The binder covered a patch of the viral tail completion protein made of several β-strands, their neighbouring loops and the end of a helix, where greasy side chains lay among polar and charged ones. It was a 92-residue minibinder that met this surface mainly with its own sheet. The structures and outcomes described here all came from computation, and none was checked by experiment.

Target sequence: MAVTYSNNFNNIIDKLMEIIKVEVPVPVVKATTKDPMLKANQSIRIIPNGSTLVTYASHMEQREYSMTIQYIFLDKREDRNFLDHVMANTSQLEALIHDNITMTLSDTNSTRAFDLRMDEMELDADVDEEGYFVVEYSFSCQHIGNQA

Starting binder: SLRELRIVEEKIVDRKELDELIKKSIRLYFELFEGVQVEFQKVSDDVAALFIYRRRRLAALLLIVREGDRYRVQIQEQFESEEDRELVRRRR

Co-folded model of the target and the binder:
């Protein structure tokens, strides 16, 4: 009798990165807050925070997954157009997420992440490394999968 | 919290009761709200989900788990207002 293995959190993050990369032409990486910033004019980091169990039944579990999305710019506030540039690009990301009410994962049963939320945003979030302007989002979704 | 999916009902039903519960749930949302969309997905051989969206936001989830010849159905709901919650509660 074989136990089906899946890494649902990683599958969710991989699909989110895939969706973003289609429309937003910047490096997109999974990271921790301890990782150094990419040397790029713009980049996006997805930082997994954790998950909580919502419900559990025979052969299934429903979990809520939480992560932080950082849209990272080289800080060029001396350019008077910089903030307009930031707002234009972040609005593009926001619209993309809003247009995706579910995400179909690349797993055996093509399961879905649902109830996608990106409700909170912070401009110029504090980060350890100088020289960057960071727009930070709280992102969450839910998933129903097989019990491992 | 109104905007957090919460389990509002759990039942064990036969196939006929399941079909009626699905129909009633869909009809309830279409009658009460605008912008309703419905999606059904098989999660596995024994697990299915019915998603009910309102204006592109998830409003309800029917989690359907087959247990032998019966089905365990868990209804989860979230609302943007107390008024919406009460409307659904009274109809259910």

At the outset, the binder's Val43, Val47, Phe51, Tyr53, Leu58, Leu61 and Leu63 lay against a hydrophobic stretch formed by the target's Met60, Ile101, Phe114 and Ile144. Three glutamines on the binder's fifth strand supplied hydrogen bonds, and its Glu39 paired with the target's Arg112. Each design made several replacements in the parent sequence, meaning the best binder up to that point.

When Leu5→Phe/Arg56→Tyr/Gln76→Phe was introduced, predicted binding weakened sharply. Gln76 had hydrogen-bonded to the target's Gln62, which phenylalanine cannot do, while Leu5 and Arg56 had only grazed the surface. The complex could not be modelled reliably, leaving the damage from each new ring unknown.

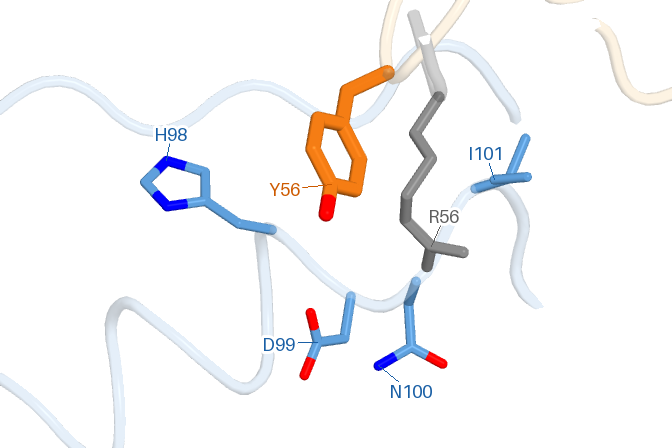
Arg56→Tyr beside the target's His98, Asp99, Asn100 and Ile101, with the old side chain gray, the new one orange and target residues blue. Only one of the repeated predictions is pictured each time, with dashes for its possible hydrogen bonds; the text goes by what most predictions agree on, which may be fewer bonds.

In the next design, Gln41→Asp/Tyr53→Phe/Ser81→Thr raised predicted binding, and this became the parent sequence. Without the hydroxyl, the ring at 53 rested on the target's Thr102 as well as Ile101, and elsewhere the binder's Val65 reached the target's Ala57. Asp41 stayed against the target's Arg112, now offering a complementary charge, while position 81 remained off the interface. Either the ring or the acid could have helped.

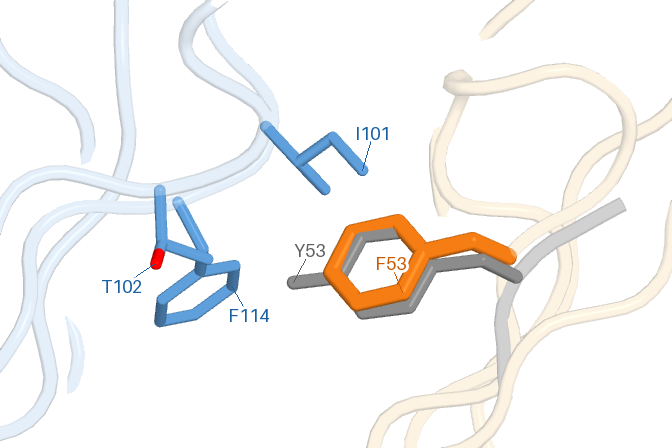
Tyr53→Phe with the target's Ile101, Thr102 and Phe114.

Arg3→Gly/Asp41→Glu/Val47→Ala likely made the binder looser than its parent, according to the model. The longer Glu41 gained a salt bridge and a backbone hydrogen bond with the target's Arg112. However, Gly3 gave up a salt bridge to the target's Asp119, and Ala47 offered less surface to its Met60. Those losses may have outweighed the gains.

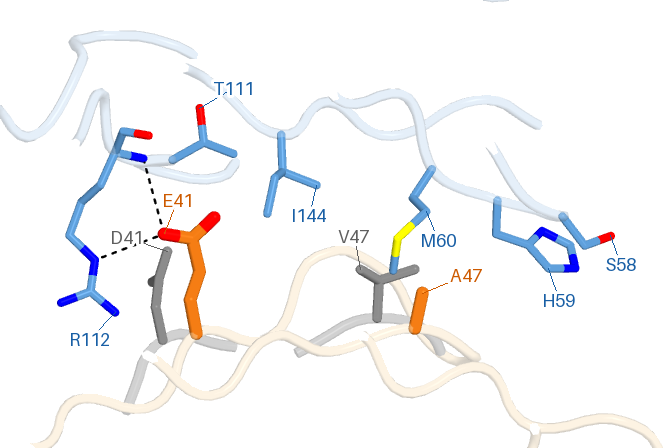
Asp41→Glu and Val47→Ala with target residues including Met60, Thr111, Arg112 and Ile144.

The binder with Arg3→His/Val47→Ser/Gln74→Tyr was also a weaker predicted hit. His3 kept the backbone hydrogen bond to the target's Arg117 but lost the pairing with Asp119, and Ser47 put a hydroxyl against the target's greasy Met60. Tyr74 traded a hydrogen bond to the target's Thr55 for contact with Ala57, which the binder's Val65 no longer touched.

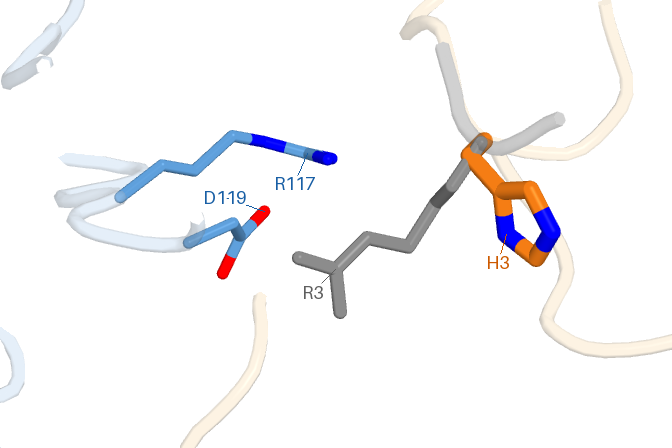
Arg3→His with the target's Arg117 and Asp119.

With Glu39→Asp/Phe53→Lys/Arg66→Gln introduced, binding was expected to weaken. Asp39 preserved the salt bridge to the target's Arg112, and position 66 made no lasting contact. Lys53 was the likeliest culprit, since it let go of the target's Thr102 and brought a positive charge close to Arg112. The binder's Arg56 also slipped off the target's Ile101.

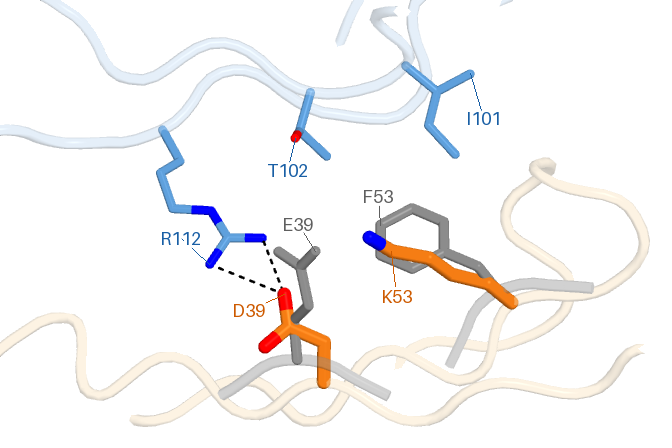
Phe53→Lys and Glu39→Asp with the target's Ile101, Thr102 and Arg112.

Phe53→Ile/Arg56→Asn/Arg66→Lys kept predicted binding steady. Ile53 held the target's Ile101 but not Thr102. In the parent, Arg56 had formed a salt bridge to the target's Asp99 and hydrogen bonds to the backbone of His98 and Asp99, whereas Asn56 engaged only His98. With Lys66 away from the target, this suggested that neither the salt bridge nor the Thr102 contact was indispensable.

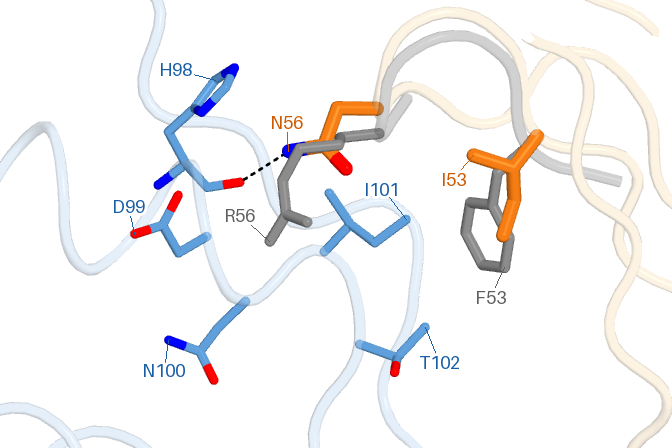
Arg56→Asn and Phe53→Ile along the target's His98 to Thr102.

Glu4→Asp/Asp46→Trp/Val47→Phe probably loosened the binder in the modelled complex. Phe47 spanned the target's Met60 and Ile144, but the binder's Val43 lost Ile144 and its Val65 lost Ala57, as though the ring had displaced existing packing. Trp46 merely brushed the target's His59, and position 4 stayed marginal.

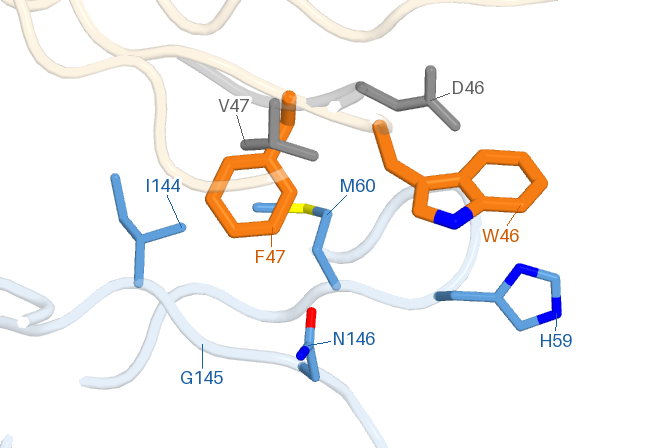
Val47→Phe and Asp46→Trp with the target's His59, Met60 and Ile144 to Asn146.

The design carrying Val47→Ile/Phe51→Met/Phe53→Leu came out as a weaker predicted binder than its parent. Ile47 reached beyond the target's Met60 to His59 and Asn146, but Leu53 lost Thr102, and Met51 replaced a rigid ring with a flexible chain against the target's Phe114. The binder's Arg56 and Val65 also shed contacts. Removing both rings may have cost more than the isoleucine added.

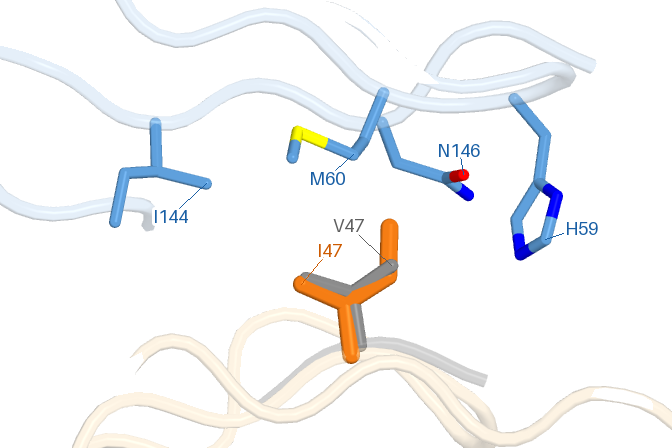
Val47→Ile with the target's His59, Met60, Ile144 and Asn146.

Once Val47→Ala/Arg56→Phe/Leu61→Asn was introduced, computed binding fell. Phe56 still touched the target's Ile101 but abandoned all polar bonds to His98 and Asp99. Asn61 lost the target's Phe114, a poor exchange for leucine on a hydrophobic surface, and Ala47 again shrank the side chain on Met60. The binder's Arg3, Val43 and Phe53 lost contacts too, though Glu39 and Val43 found new ones.

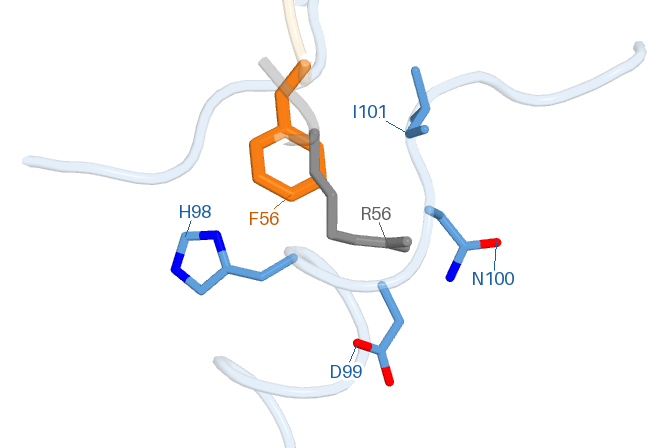
Arg56→Phe with the target's His98, Asp99, Asn100 and Ile101.

Val47→Trp/Leu61→Ile/Arg66→His lowered predicted binding. Trp47 spread across the target's Met60, Ile144 and Gly145 and hydrogen-bonded to Asn146, Ile61 touched both Phe114 and Ile144, and His66 stayed clear. The richer contacts did not explain the result, although the binder's Val43 left Ile144 for the target's Asn109, hinting again at crowding by a large residue at 47.

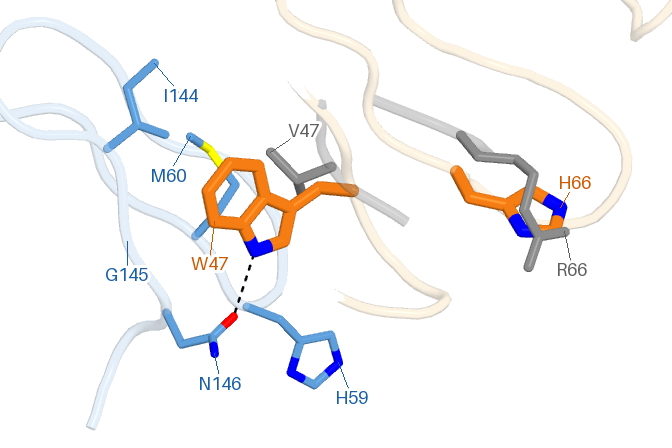
Val47→Trp and Arg66→His, shown with the target's His59, Met60 and Ile144 to Asn146.

Relative to the parent, Val47→Ile/Phe53→Met/Leu63→Phe likely gave a looser predicted complex. Ile47 stayed on the target's Met60, and Met53 kept only Ile101. Phe63 left Met60 for the target's Thr55 and Ile144, perhaps because the ring was too bulky to sit where leucine had.

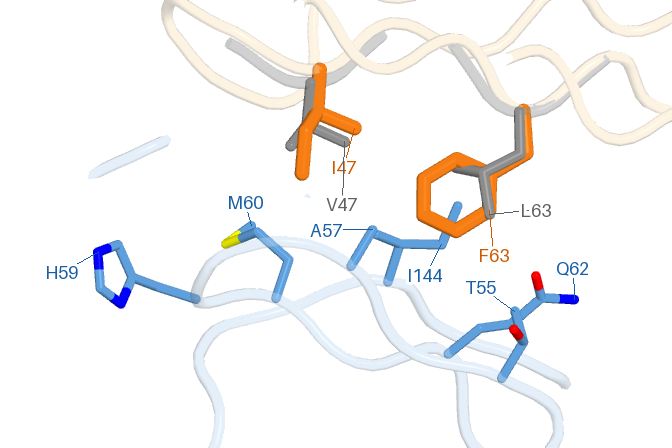
Leu63→Phe and Val47→Ile with target residues including Thr55, Met60 and Ile144.

The binder with Glu39→Tyr/Leu61→Ile/Gln78→Thr was a weaker hit in the predictions. Ile61 remained on the target's Phe114, but two polar anchors disappeared. Tyr39 could not replace the salt bridge to the target's Arg112, and Thr78 was apparently too short to hydrogen-bond to Asp115 and Arg117. A new backbone bond from the binder's Val43 to the target's Asn109 evidently did not compensate.

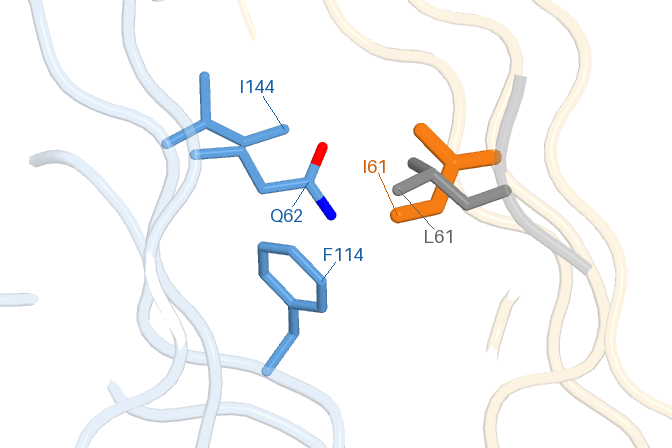
Leu61→Ile with the target's Gln62, Phe114 and Ile144.

When Tyr29→Trp/Leu63→Ala/Arg72→Val was introduced, predicted binding improved greatly, and this design became the parent sequence. Positions 29 and 72 had no lasting target contact before or after, and Ala63 only skimmed the target's Met60, on which leucine had rested. Around it, the binder's Val65 settled on Met60, Ile7 reached the target's Thr55, and Val43 formed a backbone bond to the target's Asn109, while Arg56 and Leu58 gave up some contact. A smaller residue at 63 may have let the sheet seat better, consistent with the poorer phenylalanine design. Trp29 or Val72 could equally have acted through the binder's fold.

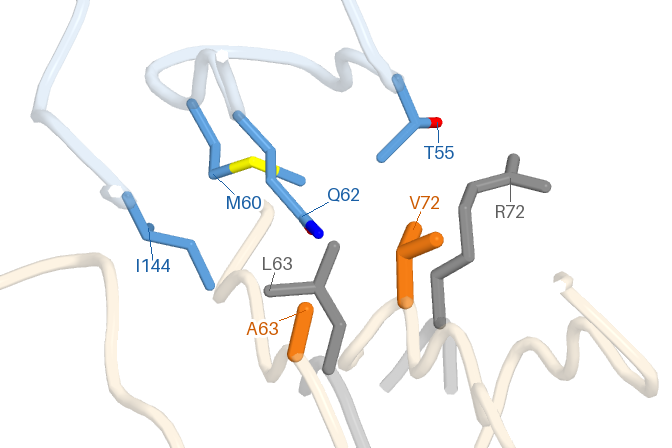
Leu63→Ala and Arg72→Val, shown with the target's Thr55, Met60, Gln62 and Ile144.

Against this new parent, Arg3→Glu/Val43→His/Leu61→Tyr lowered predicted binding drastically, leaving no dependable model of the complex. Val43 had lain on the target's Ile144 and Gly145, and Leu61 on its Phe114 and Ile144, so larger, more polar rings may not have fitted. Glu3 also reversed a charge near the target's Arg117 and Asp119.

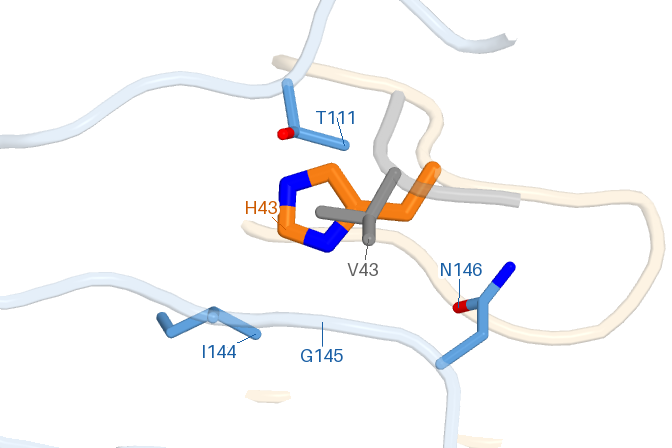
Val43→His with the target's Thr111, Ile144, Gly145 and Asn146.

Arg15→Glu/Lys24→Arg/Arg54→His likely left the binder neither tighter nor looser in the model. None of these positions engaged the target steadily before or after, which probably explained why even a charge reversal on the binder's first helix mattered so little.

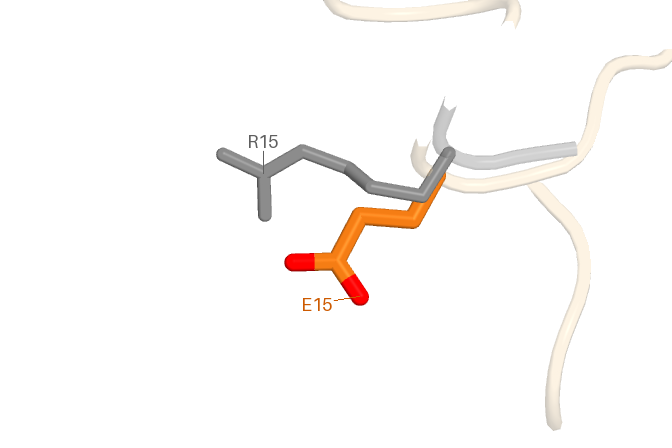
Arg15→Glu, with no target residue near enough to draw.

The design with Lys42→His/Asp46→Ala/Phe53→Trp was a far weaker predicted hit and could not be placed on the target with confidence. Lys42 and Asp46 had only grazed the target's Asn109 and His59, respectively, whereas Phe53 had sat on its Ile101 and Thr102. An oversized indole was a plausible cause, though it was never tried alone.

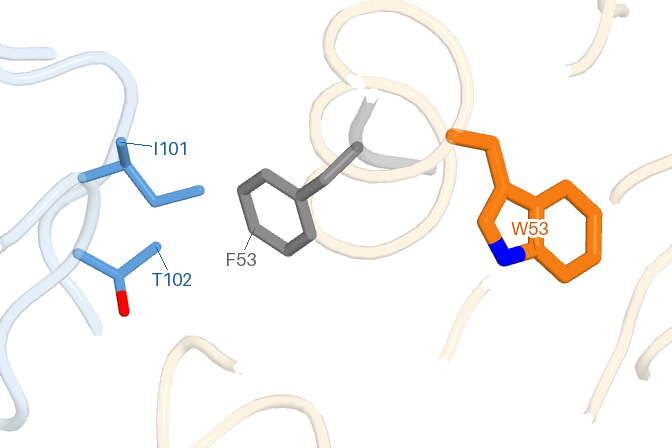
Phe53→Trp with the target's Ile101 and Thr102.

With Arg15→Glu/Arg54→His/Arg91→His introduced, predicted binding stayed about the same. All three positions remained off the interface. The binder's Asp41 gained a hydrogen bond to the backbone of the target's Arg112, and Val43 picked up the target's Thr111 and Asn146, without evident benefit.

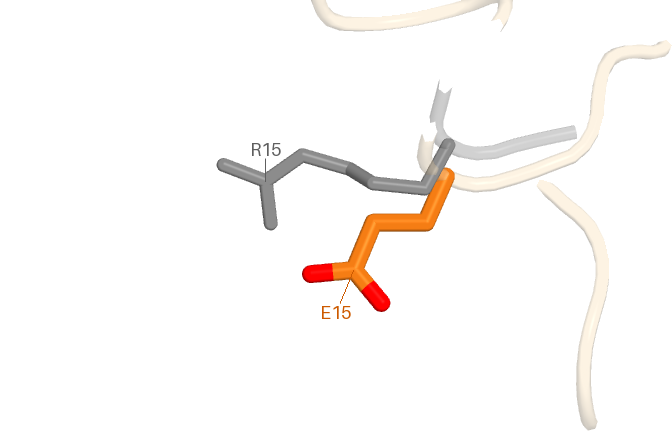
The Arg15→Glu replacement, too far from the target for any of its residues to appear.

The best design overall therefore carried Tyr29→Trp/Gln41→Asp/Tyr53→Phe/Leu63→Ala/Arg72→Val/Ser81→Thr. Its interface was modelled with confidence, and it was predicted to bind far better than the starting sequence.

Final binder: SLRELRIVEEKIVDRKELDELIKKSIRLWFELFEGVQVEFDKVSDDVAALFIFRRRRLAALLAIVREGDRYVVQIQEQFETEEDRELVRRRR

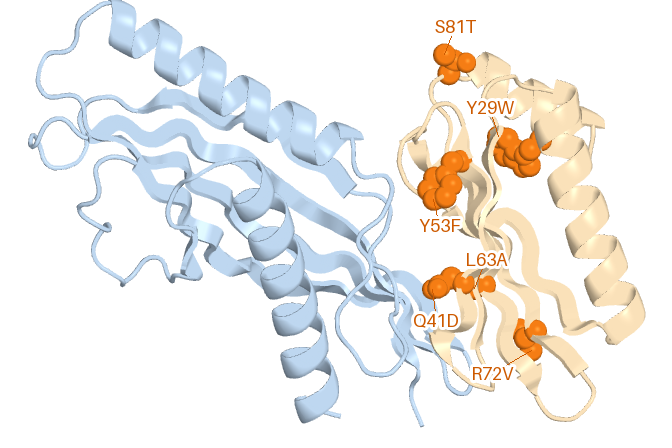
The whole final complex, with the target pale blue, the binder pale orange and side chains that differ from the start as orange spheres.

For this target, the predictions favored a closely fitted hydrophobic sheet, with the binder's Val43 on the target's Ile144 and Gly145, Val47 and Val65 on Met60, Phe51, Leu58 and Leu61 on Phe114, and Phe53 on Ile101 and Thr102. Alanine at the binder's position 63 was favored, at least alongside Trp29 and Val72. Every design that altered Val47 or Leu61 fared worse, although other replacements always came with them. Position 53 suited phenylalanine and tolerated isoleucine in one combination.

Around that core, the predictions favored acids at binder positions 39 and 41 facing the target's Arg112, and glutamines at 74, 76 and 78 bonding to the target's Thr55, Gln62, Asp115 and Arg117. They also favored keeping the binder's Arg3, and a hydrogen-bond donor such as arginine or asparagine at 56, beside the target's His98 and Asp99. They argued against new aromatic rings at 43, 47, 56, 61 or 63, against lysine or tryptophan at 53, and against giving up the polar anchors. Extra contacts alone did not reliably improve predicted binding.